# Editing a nanobody against a Campylobacter DUF4878 protein

The target is a DUF4878 domain-containing protein from Campylobacter, possibly a single domain of it.

Target sequence: MKFTRLLLIAILTFFITCGQESAEDVALNAIKALISGNDKKLSEYFALDEVTKSQGEQSAIKSKLKETSQELQEKIAKNGGLKDILVLNSTDEDDGIVVEINMLFNNQNSEKSQVKLEKIDGRWAVSF

Starting nanobody (VHH): QVQLQESGGGLVQAGGSLRLSCAASAALSRIIYMGWYRQAPGKERAAAAAALGGFFWSAADSVKGRFTISRDNAKNTVYLQMNSLKPEDTAVYYCAAQLISSAGVEYWGQGTQVTVSS

In silico complex, binder last:
Amino acid sequence: MKFTRLLLIAILTFFITCGQESAEDVALNAIKALISGNDKKLSEYFALDEVTKSQGEQSAIKSKLKETSQELQEKIAKNGGLKDILVLNSTDEDDGIVVEINMLFNNQNSEKSQVKLEKIDGRWAVSF
Amino acid sequence: QVQLQESGGGLVQAGGSLRLSCAASAALSRIIYMGWYRQAPGKERAAAAAALGGFFWSAADSVKGRFTISRDNAKNTVYLQMNSLKPEDTAVYYCAAQLISSAGVEYWGQGTQVTVSS
């Protein structure tokens, strides 16, 4: 039946789009989480529960992420605020993907960054 | 105890490029933070570029858009790609690392000289 085939295609498409963030989206959202200091999102996008062996290691990484967040916030403020974050390109590598990001500031300055991602438990995360 | 060894320094003309390497004696998965620092004659050592895992940024305004950090976990090596080099980039370049189990940066390489001529 044509309706049955269309329904199955629609369901599969819905699951794919609802259940997966692209590597590019994860890279953008990881940087946004760094800028905002969102601890829960940082733990998710850096896959801390999956990559650390102890609470001590996870605490050390969280402390460093907080330092990095503060440095980025200071840089953003020094440049008059963040205007936009754009994906410039992405490149497949042996066991992951590298996403090049441009942070555009309100004073027209910009900063290029790279985010290396790998799949961990079926989702993209910032690699270590 | 982690050892870091820089290589790839040398003499280059202004506008040229160099790629520095920092080989680590420990797996890079145990290194949460890596920084490239430089010390020009008569100046204090200052950060040039930094990486937190697979996320990197420039630490100095004078190098933004020109320097890029990358990693090769299989070789336990971190790289600094330096493009559009200027005479002001002349310095001894050091890599420094913080292990995932450490409270701060605690390992330093010996340094490699970069000289940019006009």
């Amino acid at each position: 039946m044509k309706f049955t085939r269309l329904l199955l295609i629609a369901i599969l498409t819905f699951f794919i789009t609802c259940g997966q963030e692209s590597a590019e989206d994860v890279a953008l959202n990881a940087i946004k989480a760094l800028i905002s200091g969102n601890d829960k999102k940082l733990s998710e996008y850096f896959a801390l529960d999956e990559v650390t062996k102890s609470q001590g290691e996870q605490s050390a990484i969280k402390s460093k992420l907080k330092e990095t967040s503060q440095e980025l916030q200071e840089k953003i403020a020094k440049n008059g605020g963040l205007k936009d974050i754009l994906v410039l390109n992405s490149t497949d590598e042996d066991d992951g993907i590298v996403v090049e990001i441009n942070m555009l500031f309100n004073n027209q300055n910009s900063e290029k960054s790279q985010v290396k991602l790998e799949k961990i438990d079926g989702r993209w995360a910032v690699s270590f | 105890q982690v050892q870091l060894q820089e290589s790839g320094g040398g003499l280059v003309q202004a506008g040229g490029s160099l790629r520095l390497s920092c080989a680590a004696s420990a797996a890079l998965s145990r290194i949460i933070y890596m920084g490239w620092y430089r010390q020009a004659p008569g100046k204090e050592r200052a950060a040039a570029a930094a990486a937190l895992g697979g996320f990197f940024w420039s630490a100095a305004d004078s190098v933004k858009g020109r320097f890029t950090i990358s990693r090769d976990n299989a070789k336990n090596t971190v790289y600094l790609q330096m493009n559009s080099l200027k005479p002001e980039d002349t310095a001894v370049y050091y890599c420094a690392a913080q292990l995932i189990s450490s409270a701060g940066v605690e390992y330093w390489g010996q340094g490699t000289q970069v000289t940019v001529s006009s």

Numbering is sequential along each chain, with no antibody scheme. The target's site spans helical residues, including Ile31, Leu34, Phe46 and the stretch from Glu57 to Lys75, a strand from Asn109 to Lys116, and the terminal Ser127 and Phe128. All structures and binding effects here are computed, and none is measured.

Each design edits the incumbent, the best design so far, and is compared with it. Edited residues belong to the binder, and their partners to the target unless stated otherwise.

## Design 1: S58V

Ser58 in CDR2 hydrogen-bonds to Glu111 and, through its backbone, to Lys75. The edit is favored by the calculation and gives a new incumbent. Val58 keeps the Lys75 bond but loses Glu111, while the binder's framework Lys64 gains a hydrogen bond to the target's Ser110 backbone. The Glu111 bonds appear dispensable.

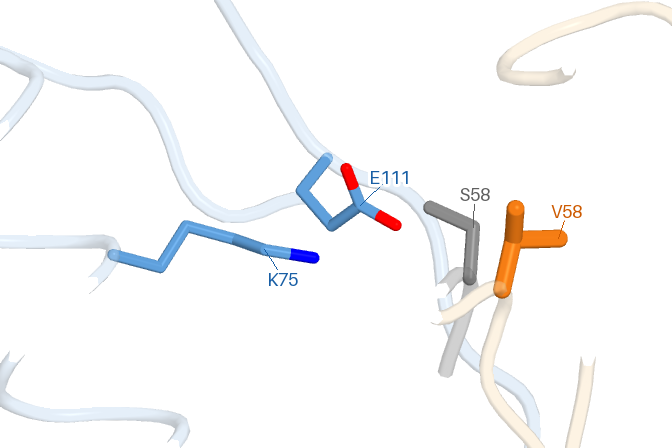
S58V near Lys75 and Glu111, with the old side chain gray, the new one orange and target residues blue. These views use one predicted model apiece and draw its polar contacts as dashes; the text follows the consensus of the predictions, so the two can differ.

## Design 2: R30H, L52I, G54S, I100L

Arg30 in CDR1 forms a salt bridge with Glu57. In CDR2, Leu52 rests against Lys64 and Leu65, and Gly54 makes backbone hydrogen bonds with Lys116 and Ser127. Ile100 in CDR3 contacts Glu57 and Ile61. The design ranks far worse, with no reliable placement on the target. Losing the salt bridge or crowding the glycine position could contribute.

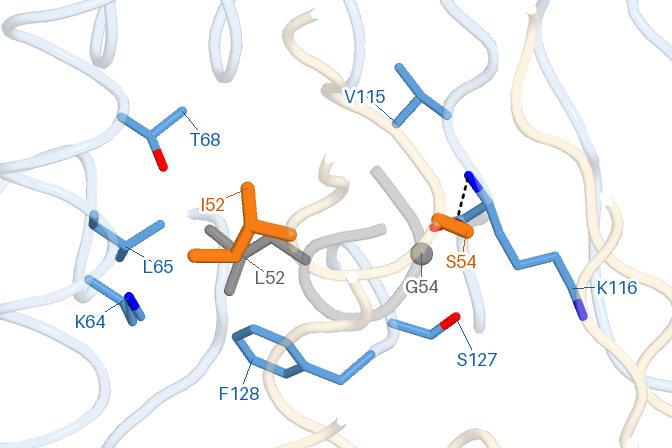
G54S and L52I near target Lys64, Leu65, Lys116 and Ser127.

## Design 3: L52I

The edit moves the side-chain branch of Leu52, next to Lys64 and Leu65. Predicted binding is essentially unchanged, and the incumbent stays. Ile52 adds Thr68 and Phe128, but Phe55 loses Thr68 and Val58 loses its Lys75 bond, so gains and losses may cancel.

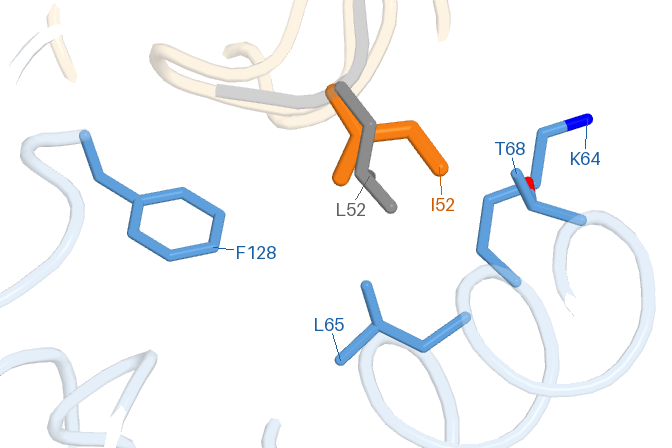
L52I among target Lys64, Leu65, Thr68 and Phe128.

## Design 4: R30S, F56S, I100L, S102D

Arg30 and Ile100 both meet Glu57, Phe56 in CDR2 lies along Gln114, and Ser102 in CDR3 grazes Ala60. The calculation strongly disfavors the set and leaves its position uncertain. Removing a positive charge and adding a negative one near Glu57 may be costly, though no edit is isolated.

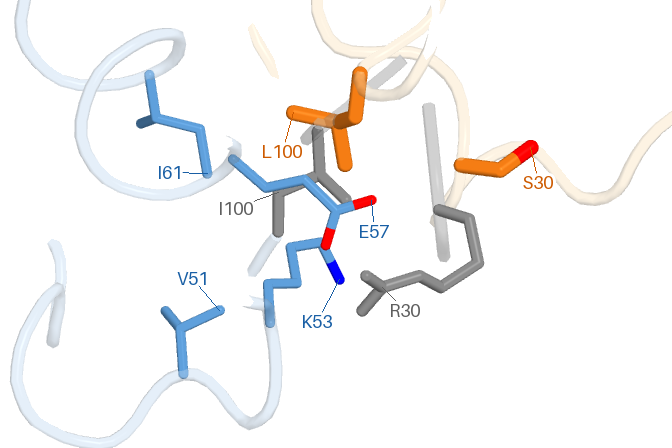
I100L and R30S near target Val51, Lys53, Glu57 and Ile61.

## Design 5: L52A

Leu52, against Lys64 and Leu65, shrinks to alanine. Predicted binding is sharply reduced, and no dependable complex emerges. A methyl group probably leaves too much of this nonpolar space empty.

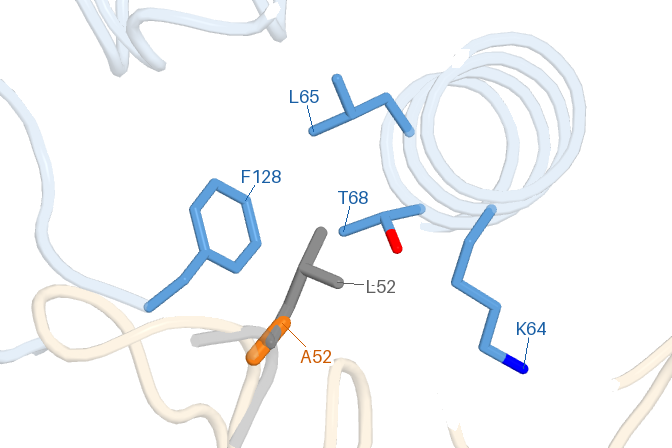
L52A laid onto the earlier design's pose, near target Lys64, Leu65, Thr68 and Phe128.

## Design 6: L52V

The same leucine, touching Lys64 and Leu65, becomes valine. This design ranks better and becomes the incumbent. Val52 keeps both partners, so the contacts alone do not explain the gain. A compact branched side chain may fill the space with less strain.

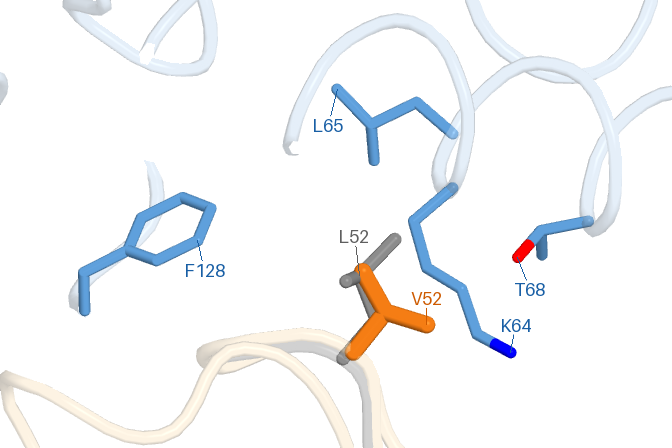
L52V among target Lys64, Leu65, Thr68 and Phe128.

## Design 7: F55Y, F56S, Q98E, I100R

In CDR2, Phe55 sits among Ile31, Leu34, Thr68 and Ser113, and Phe56 meets Gln114 through side chain and backbone. In CDR3, Gln98 hydrogen-bonds to Lys64, and Ile100 touches Glu57 and Ile61. Together the edits are predicted to strengthen binding, and all carry forward.

Tyr55 additionally reaches Phe46, and Ser56 keeps the backbone bond. Glu98 forms a salt bridge with Lys64, and Arg100 forms one with Glu57 while retaining its packing. The binder's Ile32 and Ala103 gain Ala60, although its Asp61 loses a salt bridge with Lys78. Charge pairing and a fuller pocket are plausible reasons, but the credit cannot be divided.

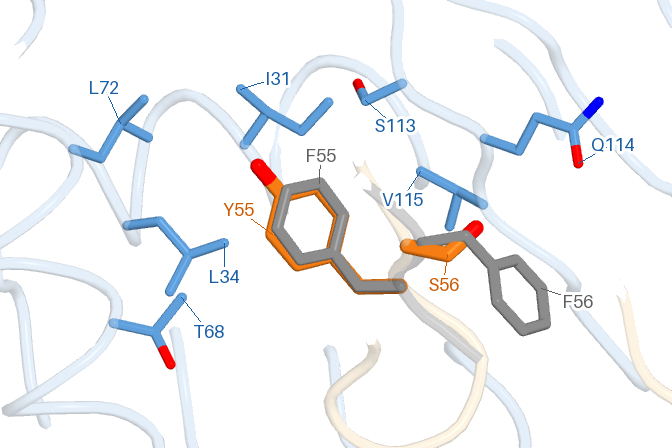
F55Y and F56S near target Ile31, Leu34, Thr68, Ser113 and Gln114.

## Design 8: E98L

Glu98 pairs with the charge of Lys64. Leucine here is expected to hurt binding substantially. Leu98 touches Ala60 and Lys64, and the binder's Glu106 takes over the salt bridge, but Ile32 and Val52 lose Lys64 and Arg100 loses Ile61. A polar partner at 98 may hold the lysine where neighbors can pack against it.

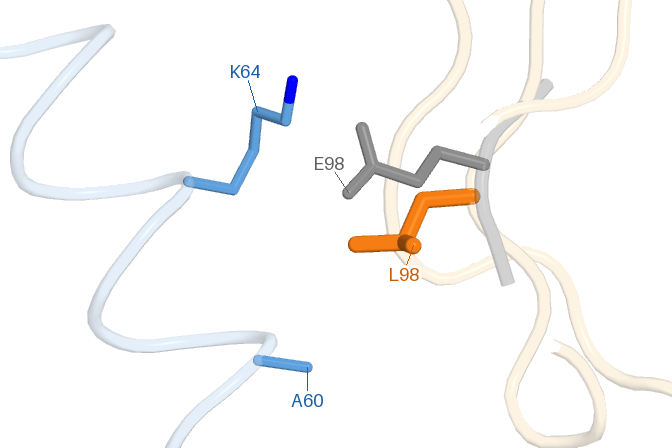
E98L beside target Ala60 and Lys64.

## Design 9: V52A, S56R, V58S, R100L

Val52 contacts Lys64 and Leu65, Ser56 bonds to the Gln114 backbone, Val58 skims Lys75, Glu111 and Lys112, and Arg100 pairs with Glu57. The combination ranks far worse and has no trustworthy pose. Ala52 is a likely contributor given Design 5, and removing the arginine's charge may add to the cost.

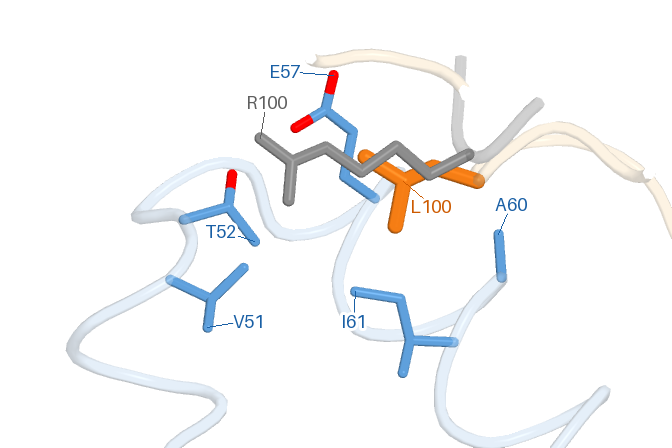
R100L laid onto the earlier design's pose, near target Glu57, Ala60 and Ile61.

## Design 10: Y55V, W57Q, E98Q, A103S

Tyr55 occupies the pocket by Ile31, Leu34 and Phe46, and Trp57 in CDR2 leans on Thr68. Glu98 pairs with Lys64, and Ala103 touches Ala60. Predicted binding falls steeply, and the binder cannot be placed with confidence. Removing both aromatic rings plausibly strips away much of CDR2's packing surface.

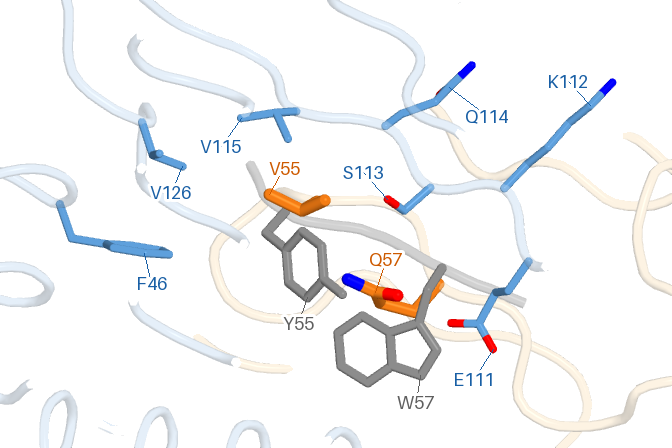
Y55V and W57Q laid onto the earlier design's pose, near target Phe46, Ser113 and Val115.

## Design 11: G54R, Y55F, A59G, S101E

Gly54 bonds to the backbones of Lys116 and Ser127, beside Tyr55 in its pocket. Ala59 in CDR2 has no steady partner, and Ser101 in CDR3 brushes Glu57. The design is heavily disfavored by the calculation. Arg54 brings positive charge close to Lys116 and loses that backbone bond, Phe55 loses Phe46, Thr68 and Ser113, and Glu101 finds no steady contact. Repulsion may be displacing CDR2, though the edits are not separated.

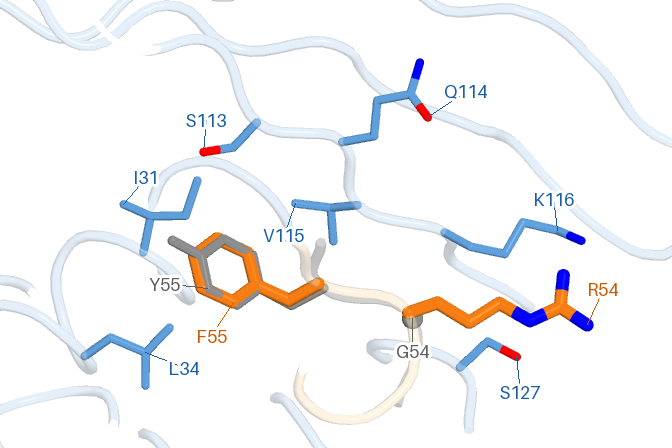
Y55F and G54R near target Ile31, Leu34, Lys116 and Ser127.

## Design 12: Y55F, S56F, V58S, R100I

These edits restore starting residues where Tyr55 reaches Phe46, Ser56 bonds to Gln114, Val58 lies near Lys75 and Arg100 pairs with Glu57. The design ranks worse. Phe56 regains packing with Gln114, but the Phe46 contact, the Glu57 salt bridge and Ala103's contact with Ala60 disappear, which may outweigh it.

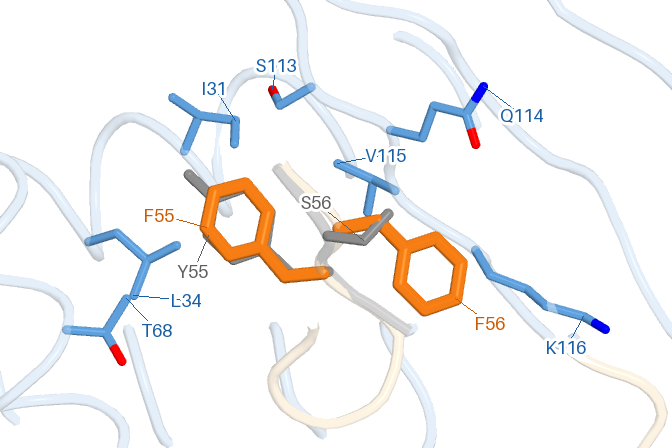
Y55F and S56F near target Ile31, Leu34, Thr68 and Gln114.

## Design 13: Y55W

Tyr55 touches Ile31, Leu34, Phe46, Thr68 and Ser113. Tryptophan is predicted to weaken binding. It adds Leu72 and a hydrogen bond to Ser113 but loses Phe46, suggesting that the broader ring fits this pocket less well.

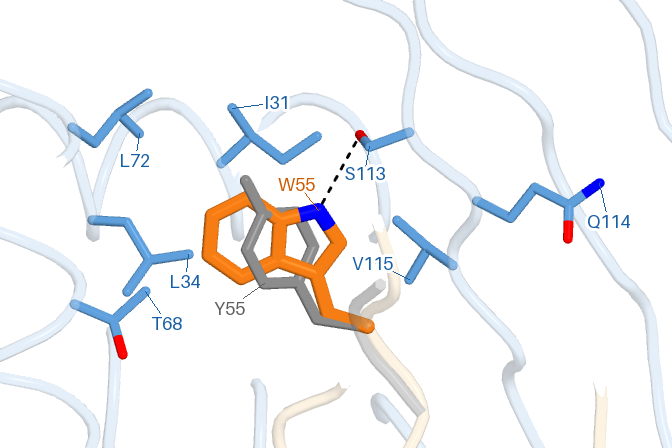
Y55W among target Ile31, Leu34, Thr68, Leu72 and Ser113.

## Design 14: V52F

Val52 nestles against Lys64 and Leu65. The calculation disfavors phenylalanine. The ring adds Phe46 and Phe128, but Ile32 loses Ala60 and Tyr55 loses Ser113. Its bulk probably shifts neighboring residues.

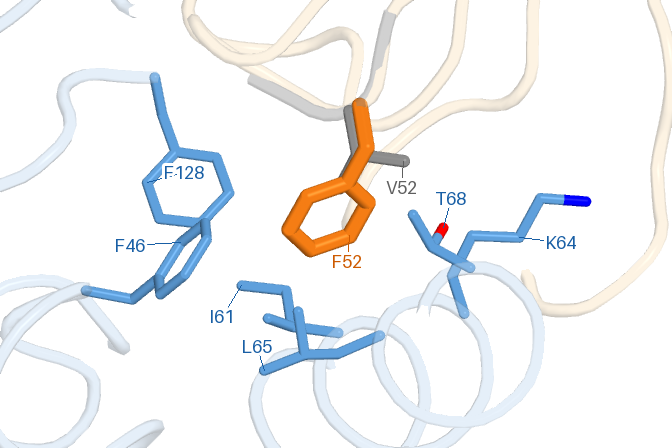
V52F among target Phe46, Lys64, Leu65 and Phe128.

## Design 15: I32M, Y55F, V58L, R100W

Ile32 in CDR1 covers Ala60, Ile61 and Lys64. Tyr55 fills its pocket, Val58 lightly touches Lys75, and Arg100 pairs with Glu57. Predicted binding is greatly reduced. Met32 keeps the same partners, Leu58 makes a backbone bond to Lys75, and Trp100 adds Phe128. However, the Glu57 salt bridge goes, Phe55 loses Ser113 and Ala103 loses Ala60. Added nonpolar bulk seems a poor substitute, although Phe55 still reaches Phe46.

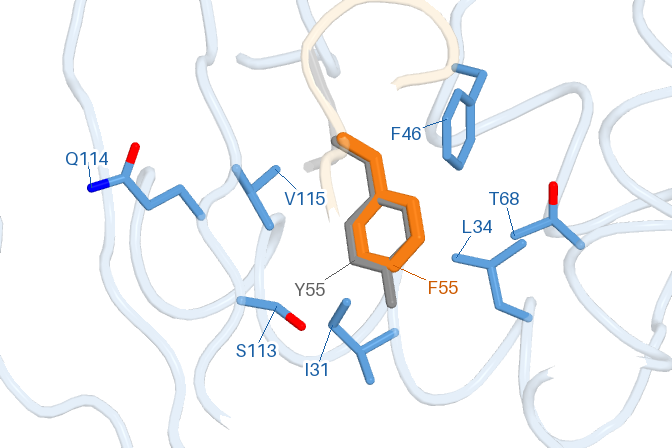
Y55F among target Ile31, Leu34, Phe46 and Thr68.

## Design 16: S29G

Ser29 in CDR1 makes only glancing contact with Phe128. The edit is expected to hurt binding. Gly29 has no steady partner, and Arg100 trades its Glu57 salt bridge for a hydrogen bond to the Val51 backbone. A more flexible CDR1 may indirectly unsettle CDR3.

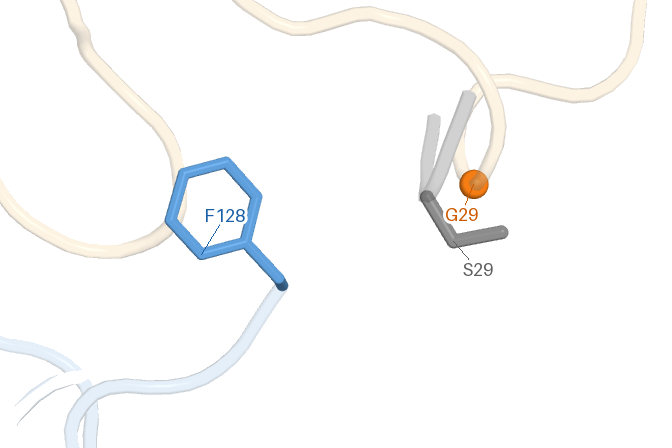
S29G near target Phe128.

## Design 17: Y55F, S56F, E98Q, G104Y

Tyr55 reaches Phe46, Ser56 bonds to Gln114, Glu98 pairs with Lys64, and Gly104 in CDR3 has no steady partner. The design ranks much worse. Phe55 exchanges Phe46 for Leu72, Gln98 offers only a neutral hydrogen bond, and Tyr104 finds no steady contact. Ile32 and Ala103 lose Ala60. These losses may outweigh the restored Phe56 packing and the binder's regained Asp61 salt bridge.

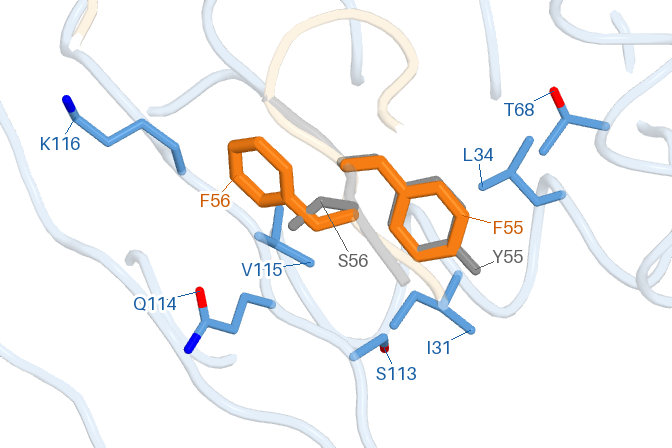
Y55F and S56F near target Ile31, Leu34, Thr68 and Gln114.

## Design 18: V52L

Val52, against Lys64 and Leu65, returns to leucine. Predicted binding is reduced, in agreement with Design 6. Leu52 adds Thr68 while Ile32 loses Ala60, again suggesting that extra bulk disturbs the surrounding fit.

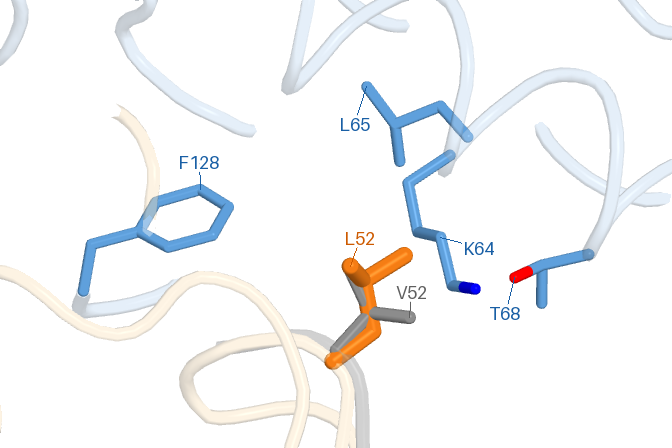
V52L among target Lys64, Leu65, Thr68 and Phe128.

## The final incumbent

Design 7 is the best overall, carrying L52V, F55Y, F56S, S58V, Q98E and I100R. It ranks far better than the start, and its interface is predicted with confidence.

Final sequence: QVQLQESGGGLVQAGGSLRLSCAASAALSRIIYMGWYRQAPGKERAAAAAAVGGYSWVAADSVKGRFTISRDNAKNTVYLQMNSLKPEDTAVYYCAAELRSSAGVEYWGQGTQVTVSS

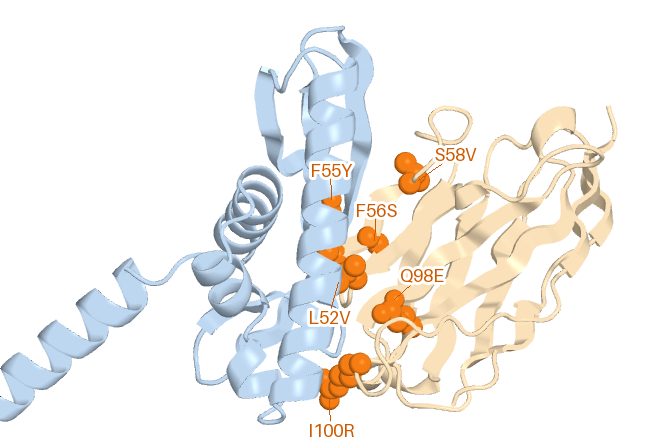
The whole final complex, with the target pale blue, the binder pale orange and side chains that differ from the start as orange spheres.

## What this target wants from a binder

The predictions favor a closely fitted CDR2. Position 52 prefers valine against the target's Lys64 and Leu65, with alanine apparently too small and leucine, isoleucine and phenylalanine less suitable. Position 55 prefers tyrosine to tryptophan in the pocket by Ile31, Leu34 and Phe46, and its advantage over phenylalanine is suggested only by combined edits. Gly54 and Ser56 supply backbone hydrogen bonds, Trp57 covers Thr68, and valine is preferred to serine at 58.

Along the target's helix, the favored design matches charges, with Glu98 facing Lys64 and Arg100 facing Glu57. The binder's Ile32, Tyr33 and Ala103 provide the surrounding packing.

The calculations argue against leucine at 98 and glycine at 29. Combined edits also caution against positive charge near the target's Lys116, removing CDR2's aromatic rings at 55 and 57, and making position 100 nonpolar. A larger side chain that gains contacts is often disfavored when its neighbors lose theirs.